Biochemist: The target is a nuclease domain-containing protein from Dyella.

Target sequence: MKRSTPIARTAMKRSSRPKMTPARKAAAGEDCTLNVAGVCNYNAETVILAHFRWLGDCGGSMKPTDLQAAYGCSECNRWTDSPTPAERNATYESDRNFYALRAMVRTQLRMVAKGIIQVKGVAA

Starting minibinder: SPAAFQRAFFRIVSVMILRDAEAAFARSKKEGITLDEIEEELEPKAFKIYRVFERELDRLRRAARRAQ

Computed backbone of the complex, before any changes:
Amino acid sequence: MKRSTPIARTAMKRSSRPKMTPARKAAAGEDCTLNVAGVCNYNAETVILAHFRWLGDCGGSMKPTDLQAAYGCSECNRWTDSPTPAERNATYESDRNFYALRAMVRTQLRMVAKGIIQVKGVAA
Amino acid sequence: SPAAFQRAFFRIVSVMILRDAEAAFARSKKEGITLDEIEEELEPKAFKIYRVFERELDRLRRAARRAQ
């Protein structure tokens, strides 16, 4: 039946990106930047600045700044904090760090683009 | 500790992202490149550093668990 299915080798890597409308980007709406595969609900209305709580500290009273955080939807945020037993598989810890790093890049890029963050002490 | 090491990594990477983002964004405005394309330029840099740190973090976690 599906003999004409082409092989989209590079497109498979890029298929992890959701489709975004120009209005959503122009409105500066906060789309989820974690986009955890099979978890993300792609609902911008649930997006918050989610702090990376698993990164804790020695004193227990220090909090991450907004730089140790990302715009995440409710389901992606839940996944990083309280995964289900099925979600906590052999690659979970590695995947969590990967998605957090990618989301941090995307979130900070948007903050710089909007002028919310300046690089202190660097003129370039 | 492994937790302290992981926190230090994310702090260092955060500083690097901010420095590279301003430069890439300036190029993007000049050339009309989208934010998605800038992300594709910056993520590989971060990922290279991440792989090195992940290996060291894993070694630290294994050592800490065997000591307990």

Structural biologist: All structures and outcomes here are computed rather than measured, with each change in binding reflecting how a structure prediction model rates that variant's interface.

Biochemist: The first step is Arg11Ala, in the binder's first helix, where the arginine only grazes target Gln68. What happens?

Structural biologist: Predicted binding is stronger, and this becomes the current lead. Alanine also just grazes Gln68, while binder Arg7 and Arg19 gain contacts with target Leu55 and Val119. A small, helix-favoring residue may let the helix settle better.

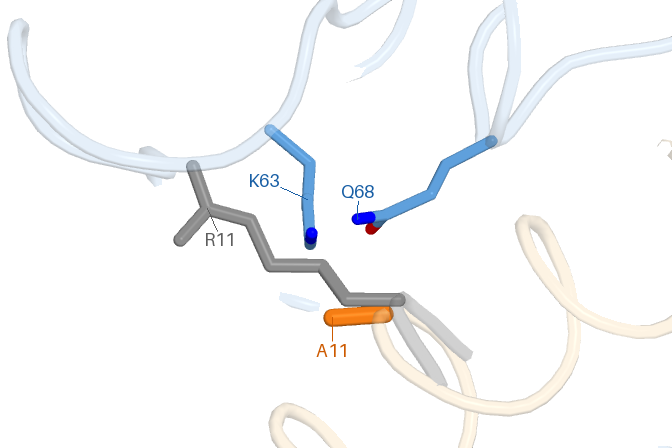
Arg11Ala near target Lys63 and Gln68, with the old side chain gray, the new one orange and target residues blue. Throughout, dashed lines are the polar contacts of just the one model drawn; only those that persist from model to model count as bonds in the text.

Biochemist: What about Ala46Gln + Arg61Met, in the second helix? Ala46 rests on target Leu101, and Arg61 forms a salt bridge with target Glu93.

Structural biologist: Predicted binding is far weaker, with no reliable pose. Methionine cannot form that bridge, and glutamine may crowd Leu101, but either could be responsible.

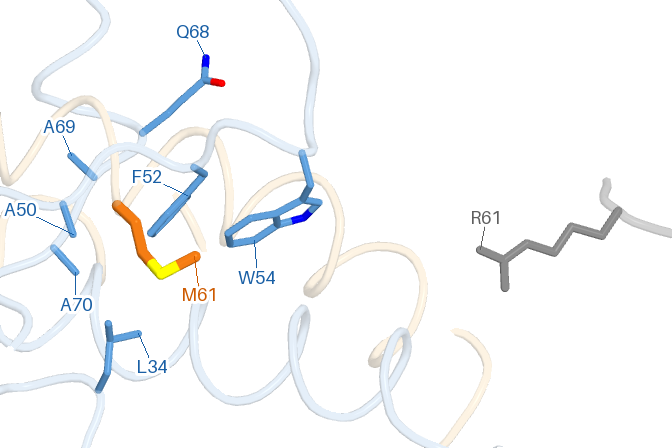
Arg61Met, overlaid on the earlier pose, with target residues including Phe52, Trp54 and Gln68.

Biochemist: Binder Ile17 sits against target Met104, Val105 and Gln108. How does Ile17Tyr fare?

Structural biologist: It gives much weaker predicted binding. Tyrosine hydrogen-bonds to the Val105 backbone but loses Met104, and binder Leu18 loses its backbone hydrogen bond to Gln108. The ring is probably too bulky for this site.

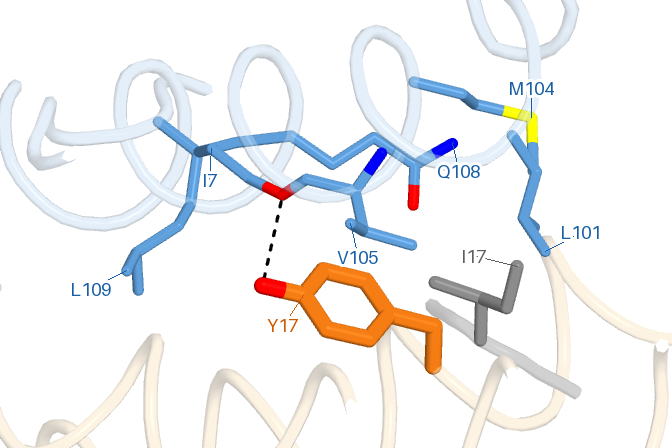
Ile17Tyr among target Met104, Val105 and Gln108.

Biochemist: Take Arg19Tyr + Glu39Met. Arg19 touches target Val119, while Glu39 lies against target Arg106 and Leu109 and pairs with Arg110.

Structural biologist: The pair is predicted to bind far more weakly. Tyrosine hardly reaches Val119, and methionine keeps the packing but loses the salt bridge. Leaving Arg110 without that polar partner may contribute, though neither mutation is tested alone.

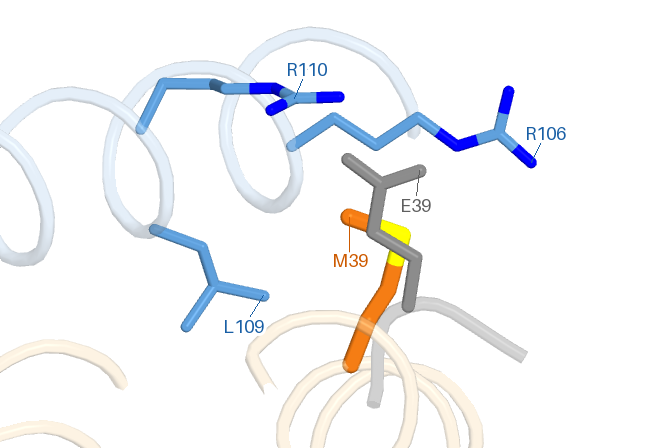
Glu39Met beside target Arg106, Leu109 and Arg110.

Biochemist: And Arg19Tyr + Glu43Asp? Besides Arg19's contact with Val119, this involves Glu43's salt bridge to target Arg106.

Structural biologist: Predicted binding is again much weaker, and the model cannot place the binder confidently. Aspartate keeps the charge but may be too short for the bridge. Arg19Tyr, common to both pairs, is also a suspect.

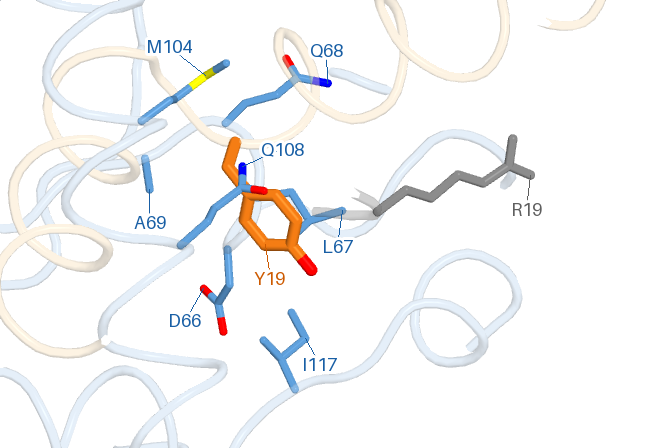
Arg19Tyr, overlaid on the earlier pose, with target residues including Leu67, Gln108 and Ile117.

Biochemist: Ser14, in the first helix, nestles against target Leu67. What does Ser14Gln do?

Structural biologist: It makes predicted binding far weaker. Glutamine reaches target Met104 as well, but binder Leu18, Arg19 and Glu22 lose contacts with the target loop at Gln118 and Val119. The longer side chain may nudge the helix away.

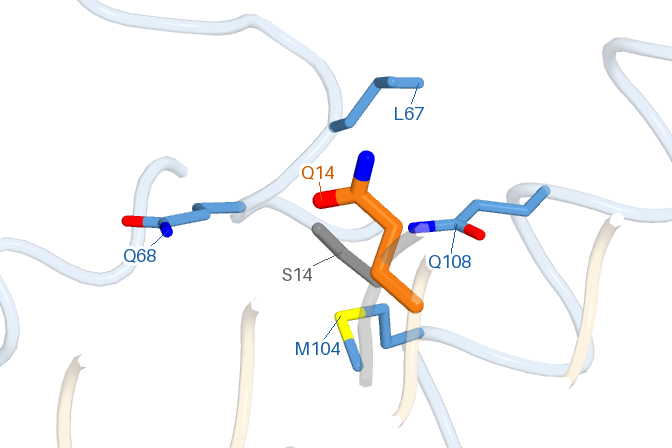
Ser14Gln near target Leu67, Met104 and Gln108.

Biochemist: Then Ser14Asn, at that same contact with Leu67?

Structural biologist: Predicted binding is weaker, though less so than with glutamine. Asparagine hydrogen-bonds to target Gln108, while binder Leu18 loses its own bond to that residue. Even a modest increase in size seems to disturb the fit.

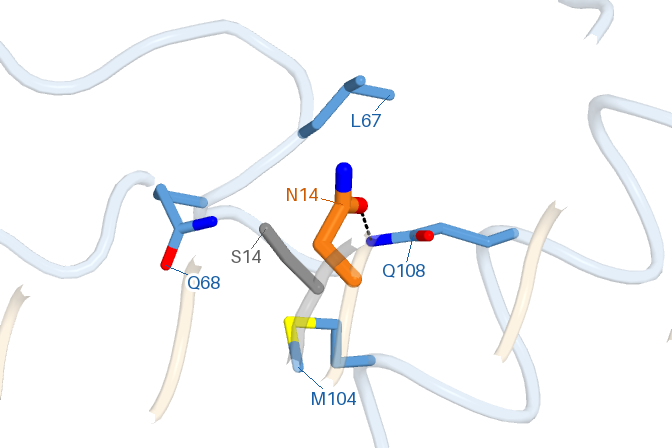
Ser14Asn near target Leu67 and Gln108.

Biochemist: Next is Arg7Gln + Ile17Ser. Arg7 leans on target Leu55, and Ile17 on target Met104, Val105 and Gln108.

Structural biologist: Modelled binding is far weaker, and no dependable pose emerges. Serine would leave a largely hydrophobic patch poorly covered, although Arg7Gln may share the blame.

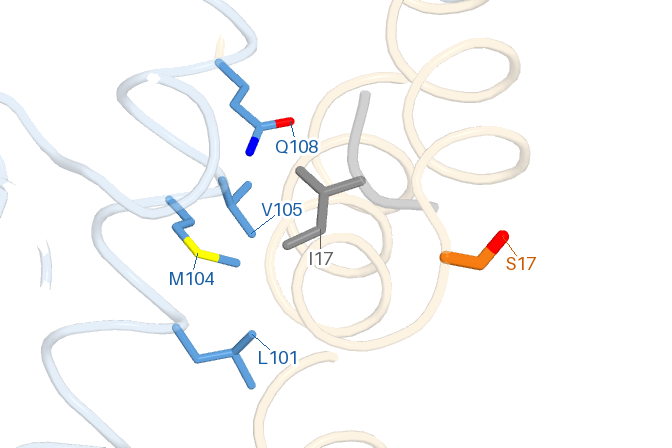
Ile17Ser, overlaid on the earlier pose, facing target Met104, Val105 and Gln108.

Biochemist: How about Leu35His + Glu54Pro, both in the second helix? Leu35 contacts target Leu109 and Ala113, and Glu54 brushes target Ser94 and Asn97.

Structural biologist: They leave predicted binding much weaker and the pose uncertain. Histidine brings polarity to a greasy contact, and proline tends to break helices, so either could explain it.

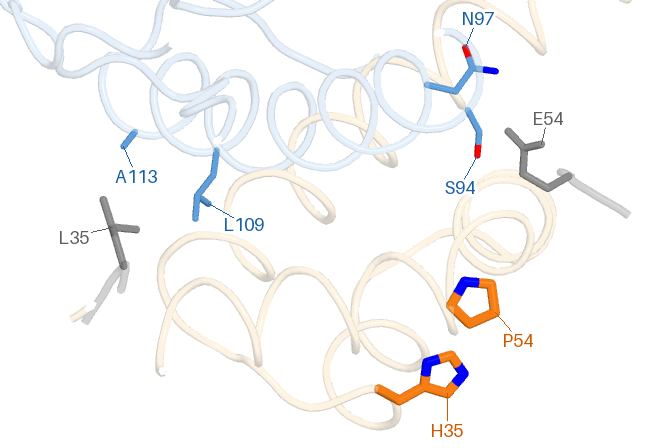
Leu35His + Glu54Pro, overlaid on the earlier pose, with target Ser94, Asn97, Leu109 and Ala113.

Biochemist: Binder Ala21 touches target Leu109, and Ala46 touches target Leu101. What comes of Ala21Tyr + Ala46Trp?

Structural biologist: Weaker binding is predicted. Tyrosine adds contacts with target Val105 and Gln108, including a hydrogen bond to the Val105 backbone, and tryptophan trades Leu101 for Val105. Binder Val13, Arg19 and Glu22 lose contacts, suggesting that the added bulk shifts the binder.

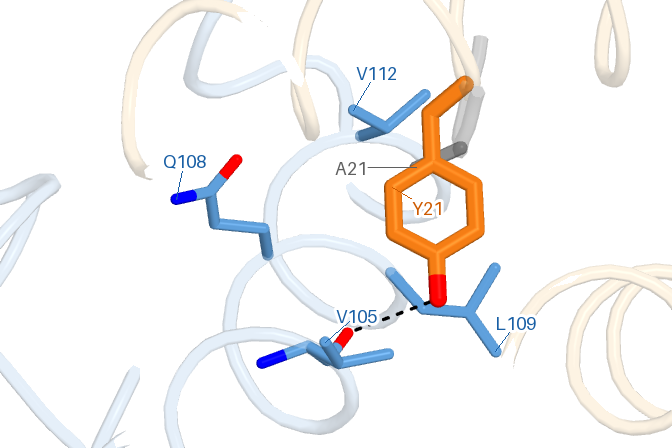
Ala21Tyr beside target Val105, Gln108 and Leu109.

Biochemist: Consider Ser14Leu + Glu54Tyr, replacing the serine against target Leu67 and the glutamate skimming target Ser94 and Asn97.

Structural biologist: Predicted binding turns far weaker, without a trustworthy pose. Crowding at position 14 would fit the earlier steps, but the tyrosine's part is unknown.

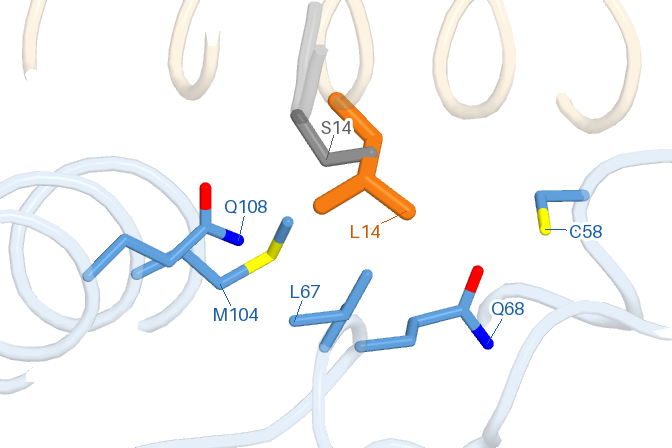
Ser14Leu with target Cys58, Leu67, Met104 and Gln108.

Biochemist: And Gln6Asn + Leu57Val? Gln6 hydrogen-bonds to target Asn97, which Leu57 only just reaches.

Structural biologist: The model expects much weaker binding. Asparagine loses the hydrogen bond, valine makes no lasting target contact, and binder Arg61 loses its bridge to target Glu93. Shortening both side chains may loosen this end of the interface.

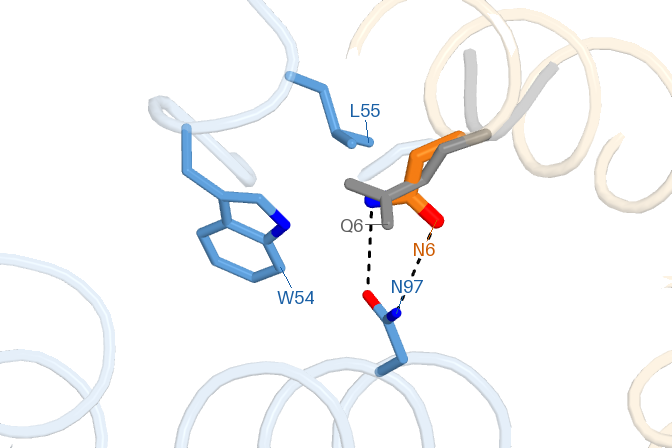
Gln6Asn near target Trp54, Leu55 and Asn97.

Biochemist: What of Ser14Leu + Phe25Val? Ser14 meets target Leu67, and Phe25, further along the helix, covers target Val112 and Ala113.

Structural biologist: Predicted binding is far weaker. Leucine adds target Met104 and valine keeps both partners, but binder Leu35 loses target Leu109. Every enlargement at position 14 has accompanied a decline, so leucine is a likely contributor, though valine may also be too small.

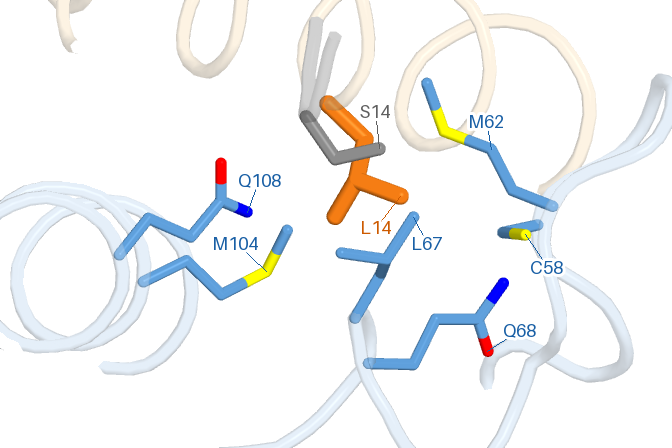
Ser14Leu with target Met62, Leu67, Met104 and Gln108.

Biochemist: Back at the hydrogen bond between binder Gln6 and target Asn97, how does Gln6His do?

Structural biologist: It is predicted to bind much more weakly. Histidine still bonds to Asn97 and also touches target Leu55, so the contacts don't explain the drop.

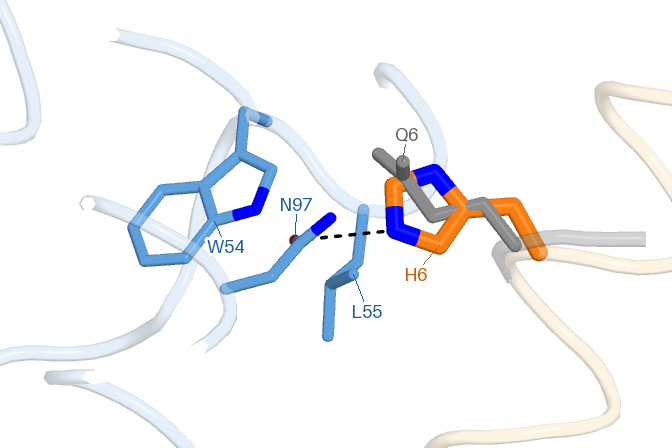
Gln6His near target Trp54, Leu55 and Asn97.

Biochemist: Now Glu22Ala + Tyr50Phe. Glu22 touches target Val112, Gln118 and Val119, hydrogen-bonding to the Val119 backbone. Tyr50 hydrogen-bonds to target Ser94 and lies on Asn97, Phe98 and Leu101.

Structural biologist: Predicted binding is stronger, so both join Arg11Ala in the current lead. Alanine sits against target Val112, Val119 and Val122, and phenylalanine keeps the ring's packing. The hydrogen bonds are gone, suggesting that nonpolar contact matters more here, though I can't separate the two mutations.

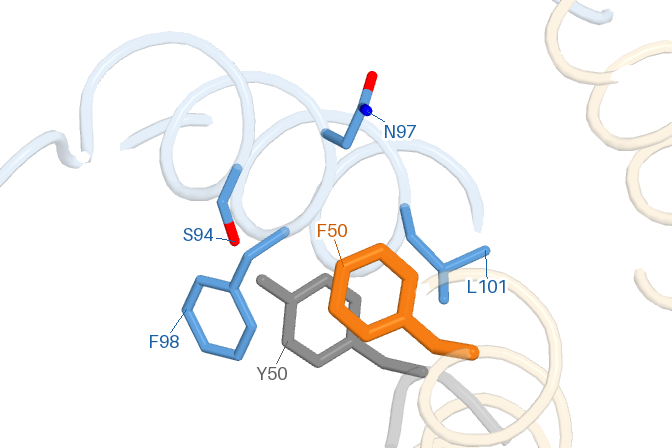
Tyr50Phe with target Ser94, Asn97, Phe98 and Leu101.

Biochemist: What about Phe25Leu + Glu39Gln? Phe25 rests on target Val112 and Ala113, while Glu39 touches target Arg106 and forms a salt bridge with Arg110.

Structural biologist: Together they give stronger predicted binding and are carried forward. Leucine keeps both contacts and adds target Leu109, perhaps fitting more snugly than the ring. Glutamine turns the salt bridge into a hydrogen bond, so Arg110 still has a polar partner. Either or both could supply the gain.

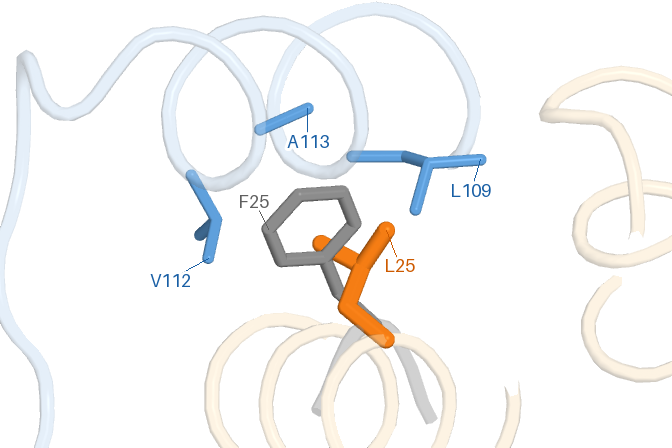
Phe25Leu against target Leu109, Val112 and Ala113.

Biochemist: Which design comes out best overall?

Structural biologist: The one carrying Arg11Ala + Glu22Ala + Phe25Leu + Glu39Gln + Tyr50Phe. Its interface is confidently modelled, and its predicted binding is far stronger than the starting design's.

Its sequence: SPAAFQRAFFAIVSVMILRDAAAALARSKKEGITLDEIQEELEPKAFKIFRVFERELDRLRRAARRAQ

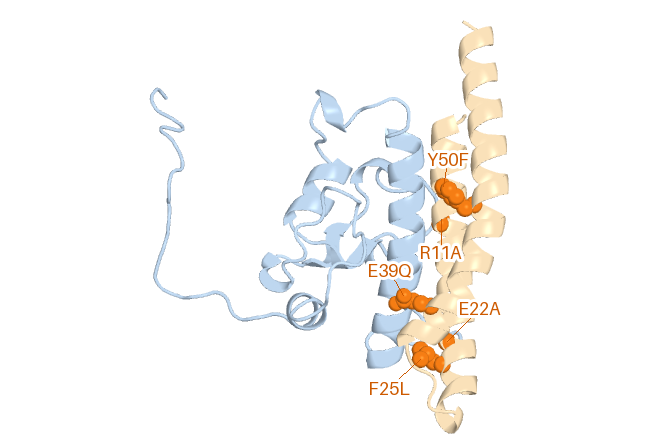
The final complex, with the target pale blue, the binder pale orange and side chains that differ from the start as orange spheres.

Biochemist: So what does this target want from a binder?

Structural biologist: The predictions favor close, nonpolar packing along the target helix from Asn97 to Ala113. Binder Phe10, Val13, Ile17 and Phe50 cover the stretch around target Leu101 and Met104, while Leu25, Leu35 and Ile38 gather at target Leu109. Binder Leu18 reaches target Leu67, Ile117 and Val119. Small residues appear to suit binder positions 11, 14, 21, 22 and 46.

Around that core, the favored design keeps long polar side chains: binder Gln6 for target Asn97, Gln39 for Arg110, Glu43 for Arg106 and Arg61 for Glu93. The predictions argue most clearly against enlarging Ser14 or putting tyrosine at 17 or histidine at 6. From paired mutations, they also caution against shortening the polar contacts, making the core polar or placing proline in a helix. An added hydrogen bond is no guarantee of stronger predicted binding when the side chain making it disturbs its neighbors.